The target is an HTH LytTR-type domain-containing protein, possibly just one domain of it.

Target sequence: MMKLRIEIDGNLEETEIVIKTPTLTDEIADLQRLLQESKAPRLTFYKGTGEYYLDLSEILFFETEGSKIYAHNQKEAYEVRLKLYELESILPRYFNRVSKSTIANIRQIYSVDKSFSGTGTISFYQTHKEVHVSRHYQSLLKENLRNMR

Starting binder: EVVIRMTYKTLNRFKRYLKDYYYFDDDDDNTYIIPFEDEDDDEIVYLTMVFDDNDELDIDFKSFKDLMKFLSIFLRFLEIYFLKRRFRLLQQ

This is the structural model for those sequences.
């Protein structure tokens, strides 16, 4: 019987994970190893010498610009120091890859316009910022936008 | 048995994380759904979590493997939000 319980304690300074077991099995050793070796890519936003804590829901897209990747909101751009594939692994599901260079927030998409060449342009709410969607990603993007309803 | 103790502020962040990264029931603010991959069948098995009226949760996992998967998700949440945690083992 593998029980887990979540309890509220307003006096804690940090989250506490307690393993209660009558015996020390190999399974408990694996659990201890998991708890001691947790590493995930961290998402920090940089601009100038500053580090910023941004609300992901307000980010419009992440895009490669030269050798760097920037997170964009309506007005600003912030450097992130993760590769696009790493961002895909940690971002909420409302961020979708739309080209080799760009991940877009589908909740912020105002319109998707197709050109005669078969590529698309994504526009966002309350800004003139735009990104391109490649032909390869258009079908998945269209389906994901439809499923948002 | 594993017990996770947290503040109400942290719990609200965890619920937000679950909504943004996984699924939730639109008609019930206390119900969240996590898909698990079954290594044996390449099938997706869903864990349904229902917080009670006191915002507490009890889960009986079918296997230790599923418990490990849940803890990995929770630890990833803590890392993404830069939240500290401590671990204790009590042999009883």
């Amino acid at each position: 019987m593998m029980k887990l319980r979540i309890e509220i304690d307003g006096n804690l300074e940090e989250t506490e994970i307690v393993i209660k077991t009558p015996t020390l099995t190999d399974e408990i050793a694996d659990l201890q190893r998991l708890l001691q070796e947790s590493k995930a890519p961290r998402l920090t936003f940089y601009k100038g010498t500053g580090e910023y804590y941004l609300d992901l829901s307000e980010i419009l897209f992440f895009e490669t610009e030269g050798s760097k990747i920037y997170a964009h909101n309506q007005k600003e751009a912030y450097e992130v120091r993760l590769k696009l594939y790493e961002l895909e692994s940690i971002l909420p599901r409302y961020f979708n890859r739309v080209s080799k260079s760009t991940i877009a927030n589908i909740r912020q998409i105002y319109s998707v316009d197709k050109s005669f060449s078969g590529t698309g342009t994504i526009s966002f709410y309350q800004t003139h910022k735009e990104v391109h969607v490649s032909r390869h990603y258009q079908s998945l993007l269209k389906e994901n936008l439809r499923n948002m309803r | 048995e594993v017990v996770i103790r947290m503040t109400y502020k942290t719990l609200n962040r965890f619920k937000r994380y679950l909504k943004d990264y996984y699924y939730f029931d639109d008609d019930d603010d206390n119900t969240y759904i996590i898909p698990f991959e079954d290594e044996d069948d390449d099938e997706i098995v869903y864990l349904t979590m229902v917080f009670d009226d006191n915002d507490e949760l009890d889960i009986d996992f079918k296997s230790f493997k599923d418990l490990m998967k849940f803890l990995s998700i929770f630890l990833r949440f803590l890392e993404i939000y830069f939240l500290k945690r401590r671990f204790r083992l009590l042999q009883q």

Every structure and binding outcome here is a computed prediction, and none has been measured.

The first step is F64L, in the binder's second helix, where the phenylalanine rests against target M2, E27 and L31. Predicted binding is essentially unchanged. Leucine still reaches M2 and E27 but lets go of L31, which suggests that this spot doesn't need an aromatic ring. The starting sequence remains the working design.

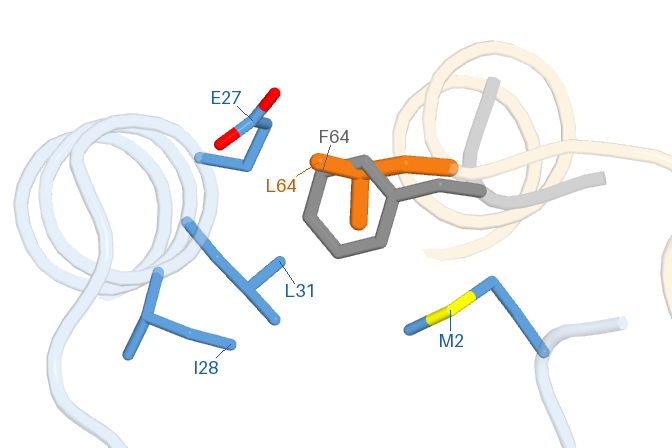
F64L beside target M2, E27 and L31, with the old side chain in gray, the new one in orange and target residues in blue. Each close-up shows one of several predicted models, with close polar atoms joined by dashes; the discussion ignores those that don't recur across predictions.

Next is R86K, in the binder's fifth strand. The arginine lies along target E14 and E16, forms a salt bridge with E16 and shares backbone hydrogen bonds with T15 and I17. The swap leaves predicted binding about where it was. Lysine reproduces all of these contacts, so either long, positive side chain seems to suit the acidic patch. R86 stays.

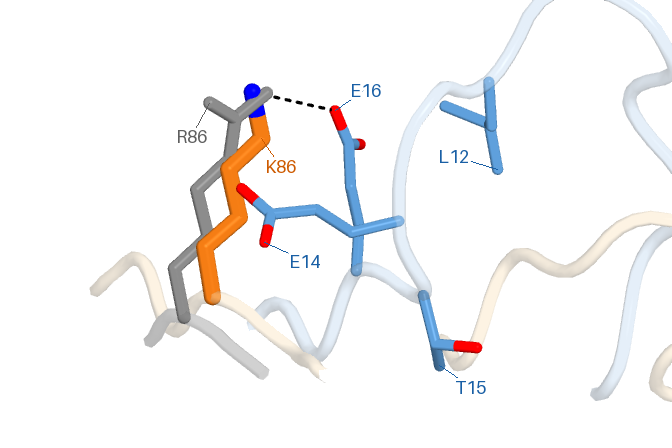
R86K with target E14, T15 and E16.

Step 3 is F87W, one position along, where the phenylalanine touches target I19, Q32 and L35. Predicted binding is improved. Tryptophan holds those contacts and adds I17 and Q36. Its larger ring probably covers more of the nonpolar surface between the target's strand and helix. W87 joins the working design.

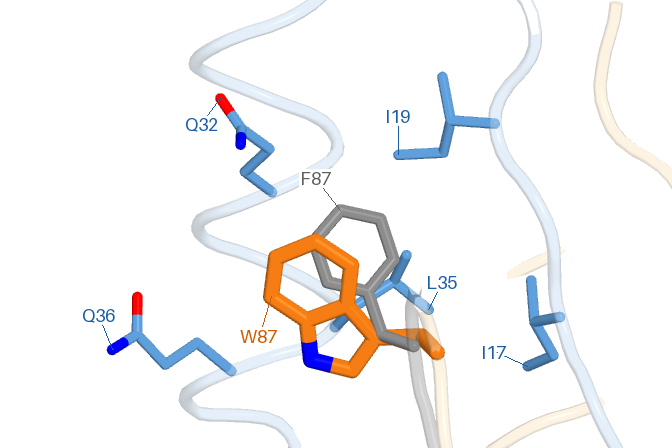
F87W among target I17, I19, Q32, L35 and Q36.

Step 4 combines E56Y, R85W and L89V. Binder E56, in a loop, touches target E7. In the fifth strand, R85 leans on target T15 and hydrogen-bonds to the backbone of L35, while L89 meets I19 and L24. Together they make no real difference to predicted binding, and none is kept. Y56 stays against E7, and V89 trades L24 for Q32. W85 spreads across T15, I17, L35, S38 and K39, with a backbone hydrogen bond to K39. Meanwhile binder D20 loses its contacts with target R93 and Y94, so gains and losses may be cancelling.

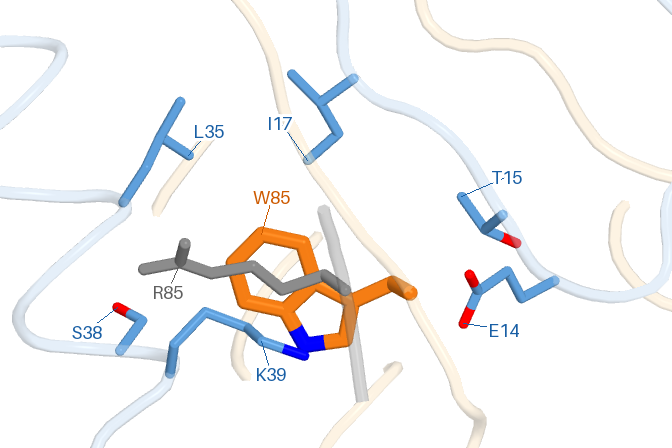
R85W with target T15, I17, L35, S38 and K39.

Step 5 tries M6I in the binder's first strand. The methionine sits against target I6 and makes backbone hydrogen bonds with E7 and D9. Predicted binding holds about level. Isoleucine preserves all of this and also reaches target T15, though binder I4 and F74 lose touch with target I17. The backbone pairing seems to work with either nonpolar residue, and the working design keeps M6.

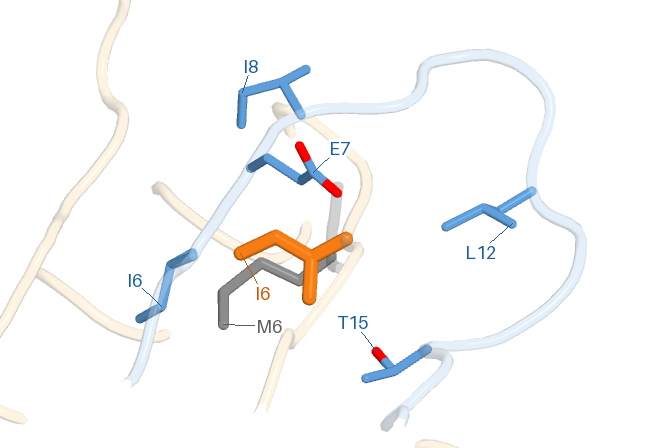
M6I near target I6, E7 and T15.

Step 6 is Q91L, at the end of the binder's fifth strand, where the glutamine hydrogen-bonds to the backbone of target P22. This reduces predicted binding. Leucine finds nonpolar neighbors in target I19 and L24, but its side chain cannot form a hydrogen bond. The new packing apparently fails to make up for that loss, and Q91 is retained.

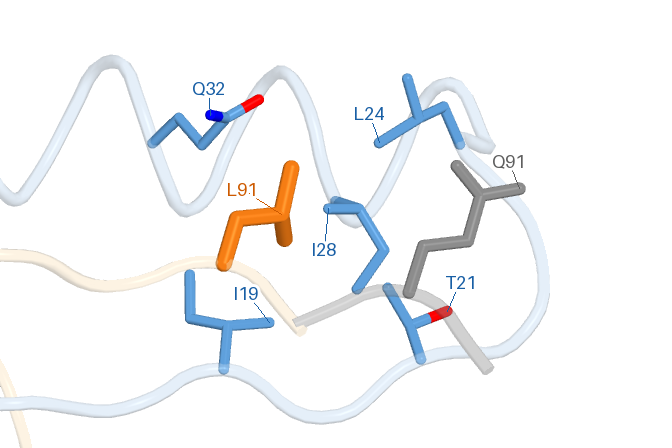
Q91L near target I19, T21 and L24, with the old binder laid onto the new pose.

Step 7 brings L11Y, D60R and F64K. Binder L11, in the first helix, touches target I8, and D60, in the fourth strand, touches K3. F64 now lies against target E27, D30 and L31. Predicted binding is reduced, and the set is dropped. Y11 adds target I6, while R60 has no lasting contact. K64 forms a salt bridge with D30 but gives up L31. Placing an arginine near the positive K3, or a charge on a partly nonpolar patch, could each be costly, and this step can't separate them.

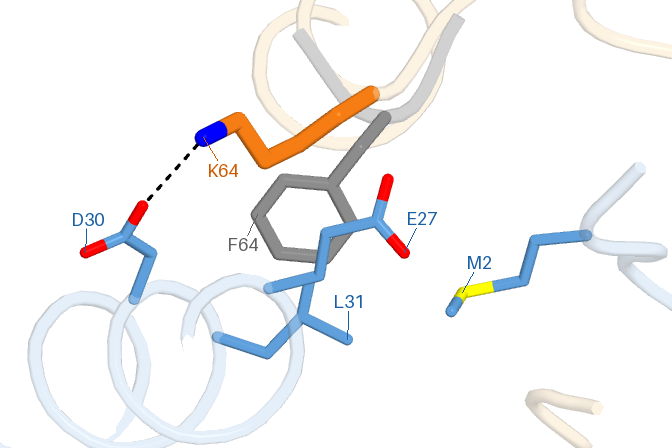
F64K with target E27, D30 and L31.

Step 8 makes L11F, D55S and E56Y. Binder L11 rests on target I8, the loop residue D55 only grazes I8, and E56 touches E7. The result is no appreciable change in predicted binding. F11 adds target I6, S55 makes a backbone hydrogen bond with I8, and Y56 extends to target R5. The contacts don't explain why these additions bring no benefit. The working design stays as it is.

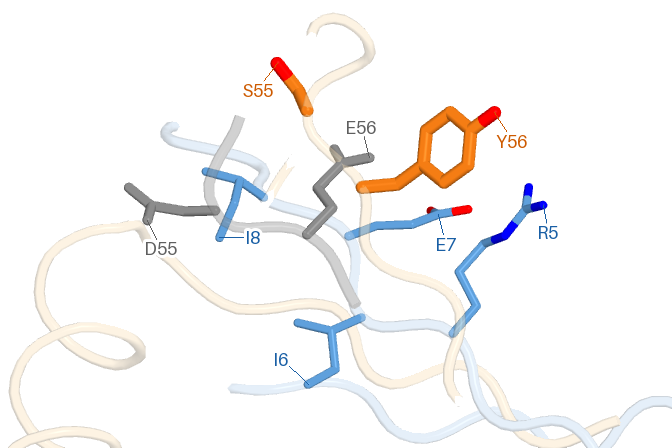
E56Y and D55S along target R5, E7 and I8.

Step 9 groups F64V, K84P and R85W. Binder F64 contacts target E27, D30 and L31, and K84, just before the fifth strand, has a backbone hydrogen bond with T15. R85 touches T15 and bonds to the backbone of L35. Predicted binding is improved, and all three enter the working design.

V64 sits against target M2, E27 and L31. P84 keeps the T15 bond, adds contact with E14 and may stiffen the entry into the strand. W85 again covers T15, I17, L35, S38 and K39. That broad footprint is a tempting explanation, but it also appeared in step 4 with no net gain, so the credit belongs to the combination.

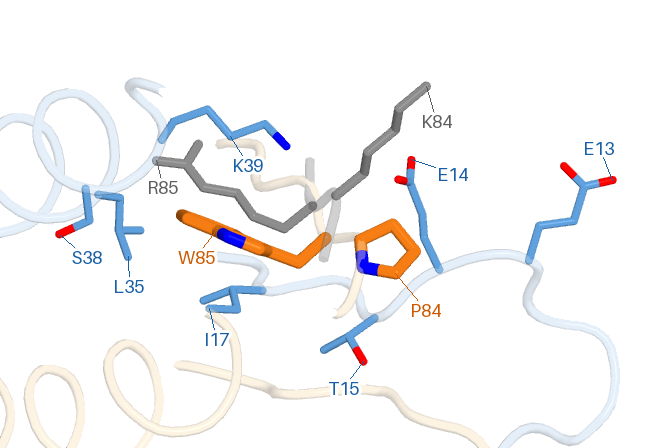
R85W and K84P with target E14, T15, I17, L35, S38 and K39.

Step 10 is M6E with F74M and R88M. Binder M6 touches target I6, and F74, in the second helix, lies over T15 and I17. R88, in the fifth strand, contacts V18 and forms a salt bridge with E16. Predicted binding comes out reduced, so none is adopted. E6 keeps the methionine's contacts but brings a negative charge near target E7 and D9. M74 leaves T15 and I17 and merely brushes target I6. M88 retains its backbone bonds but loses the salt bridge. Any of these could contribute.

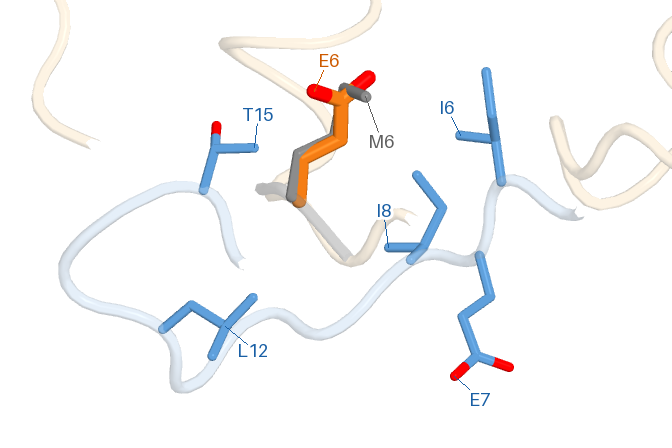
M6E near target I6, E7 and I8.

Step 11 tests L89V alone. The binder's leucine currently touches target I19, T21, L24 and Q32. Predicted binding is practically unchanged. Valine reaches only I19 and Q32, so a smaller nonpolar residue appears sufficient here. L89 remains in the working design.

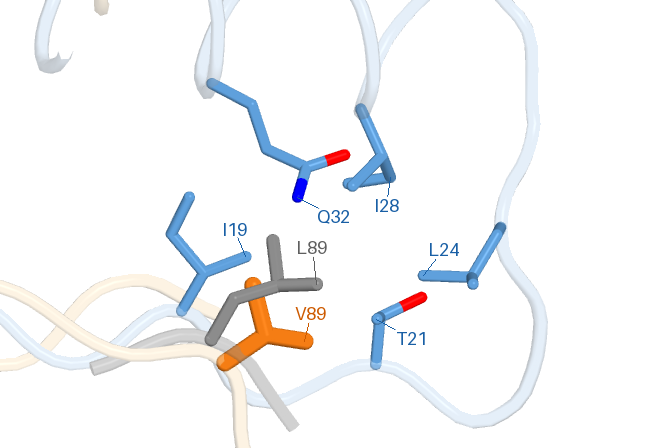
L89V with target I19, T21, L24 and Q32.

Step 12 combines E1M, M6I and Y8R. Binder E1 touches target K3, forms a salt bridge with target R5 and pairs with the backbone of K20. M6 rests on target I6, and Y8, in the first helix, hardly reaches I8. The trio improves predicted binding and is carried forward.

Binder M1 lies along target K3 and R5 and keeps the K20 bond. The salt bridge to target R5 now comes from binder E56, which also hydrogen-bonds to the backbone of I8. The new isoleucine keeps the backbone bonds to target E7 and D9, and binder R8 remains marginal. M6I alone was neutral earlier, so the rearrangement around target R5 is a plausible cause, though it isn't isolated.

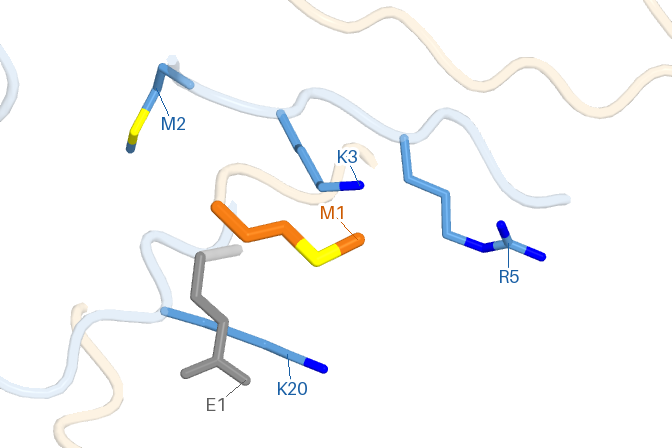
E1M with target K3, R5 and K20.

Step 13 tries L67M, F82H and Q92L. Binder L67, in the second helix, contacts target M2 and L4. The loop residue F82 has no persistent partner, and the terminal Q92 makes a backbone hydrogen bond with target T21. Little changes in predicted binding, and the set is left out. M67 adds target K3 and L31, H82 just skims target D55, and L92 leans on T21 while keeping the bond. These may be minor additions to an interface whose main contacts are already made.

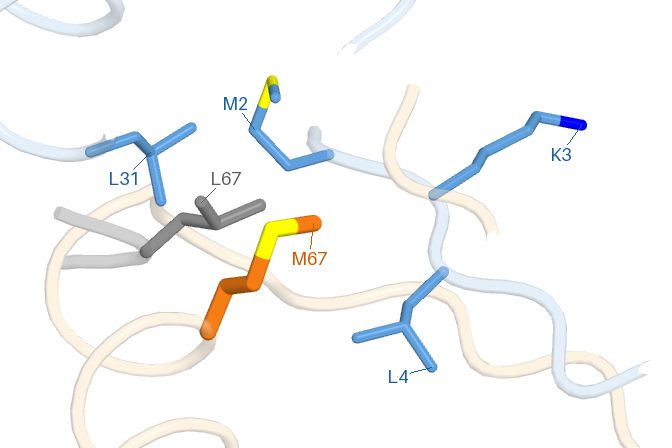
L67M among target M2, K3, L4 and L31.

Step 14 makes M1F, D55N and F74Y. Binder M1 lies along target K3 and R5, D55 touches I8, and F74 covers T15 and I17. Predicted binding is reduced, and the working design stands. F1 adds side-chain contact with target K20, while N55 largely slips off I8. Y74 hydrogen-bonds to T15 but loses I17. As in step 10, a setback coincides with position 74 leaving I17. That hints that phenylalanine fits best, though other substitutions came along both times.

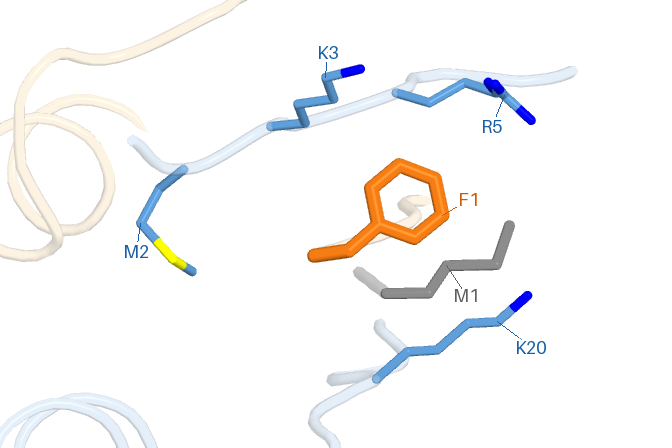
M1F with target K3, R5 and K20.

Step 15 is M1D, W85V and L89K. Binder M1 contacts target K3 and R5, W85 spans T15, I17, L35, S38 and K39, and L89 meets I19 and L24. Predicted binding is sharply reduced, and all three are discarded. D1 loses target R5 despite its complementary charge. V85 retains only T15 and I17, giving up L35, S38 and K39. K89 puts a charge against the nonpolar I19, touching T21 in place of L24. Binder Q91 also loses its bond to target P22. A weakened grip along the fifth strand is a likely cause, but the blame can't be divided.

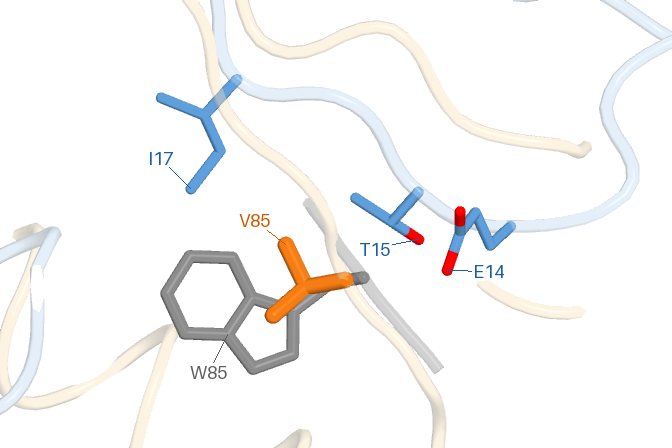
W85V near target T15 and I17, with the old binder laid onto the new pose.

Step 16 is F82N, at a binder loop position with no consistent target contact. Predicted binding is effectively unchanged. Asparagine makes only a glancing contact with target R42, so this position probably contributes little. F82 stays.

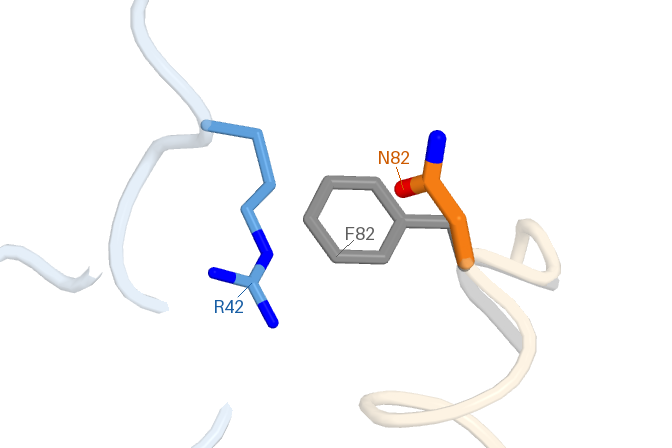
F82N near target R42, with the old binder laid onto the new pose.

The best design overall is the one from step 12, carrying E1M, M6I, Y8R, F64V, K84P, R85W and F87W. Its predicted binding is greatly improved over the start, and its interface is modelled with confidence.

Final binder: MVVIRITRKTLNRFKRYLKDYYYFDDDDDNTYIIPFEDEDDDEIVYLTMVFDDNDELDIDFKSVKDLMKFLSIFLRFLEIYFLPWRWRLLQQ

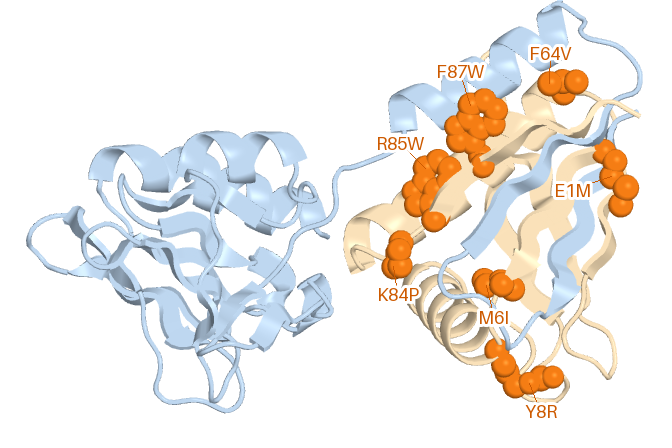
The whole final complex, with the target in pale blue, the binder in pale orange and the side chains that differ from the start as orange spheres.

For this target, the predictions favor a binder built on strand pairing. Binder positions 1 to 6 hydrogen-bond to target backbone in both the K3 to D9 and E16 to K20 stretches. Positions 57, 59 and 61 pair with target I6, L4 and M2, and positions 84 to 92 run along T15 to T21.

On that framework, the favored side chains are large aromatics at binder 85 and 87, covering target I17, I19 and L35, with tryptophan at 87 the best-isolated gain. Position 89 takes leucine or valine, and 91 prefers glutamine for its bond to target P22. Positive residues at 86 and 88 match target E14 and E16, while acidic residues at 56, 58 and 60 match target R5 and K3. The second helix supplies nonpolar residues at 64, 67, 68, 70, 74 and 75 against target M2, L4, I17, L31 and L35, and 64 can be small. Methionine at 1, isoleucine at 6 and proline at 84 are supported as parts of improved combinations, while 82 seems to matter little.

The clearest thing to avoid is trading away the hydrogen bond at binder 91. Combined substitutions also argue, less certainly, against shrinking W85, replacing F74, removing the positive charge at 88, making 60 positive, using aspartate or phenylalanine at 1, and putting charges at 6, 64 or 89. Extra contacts alone often leave predicted binding no better.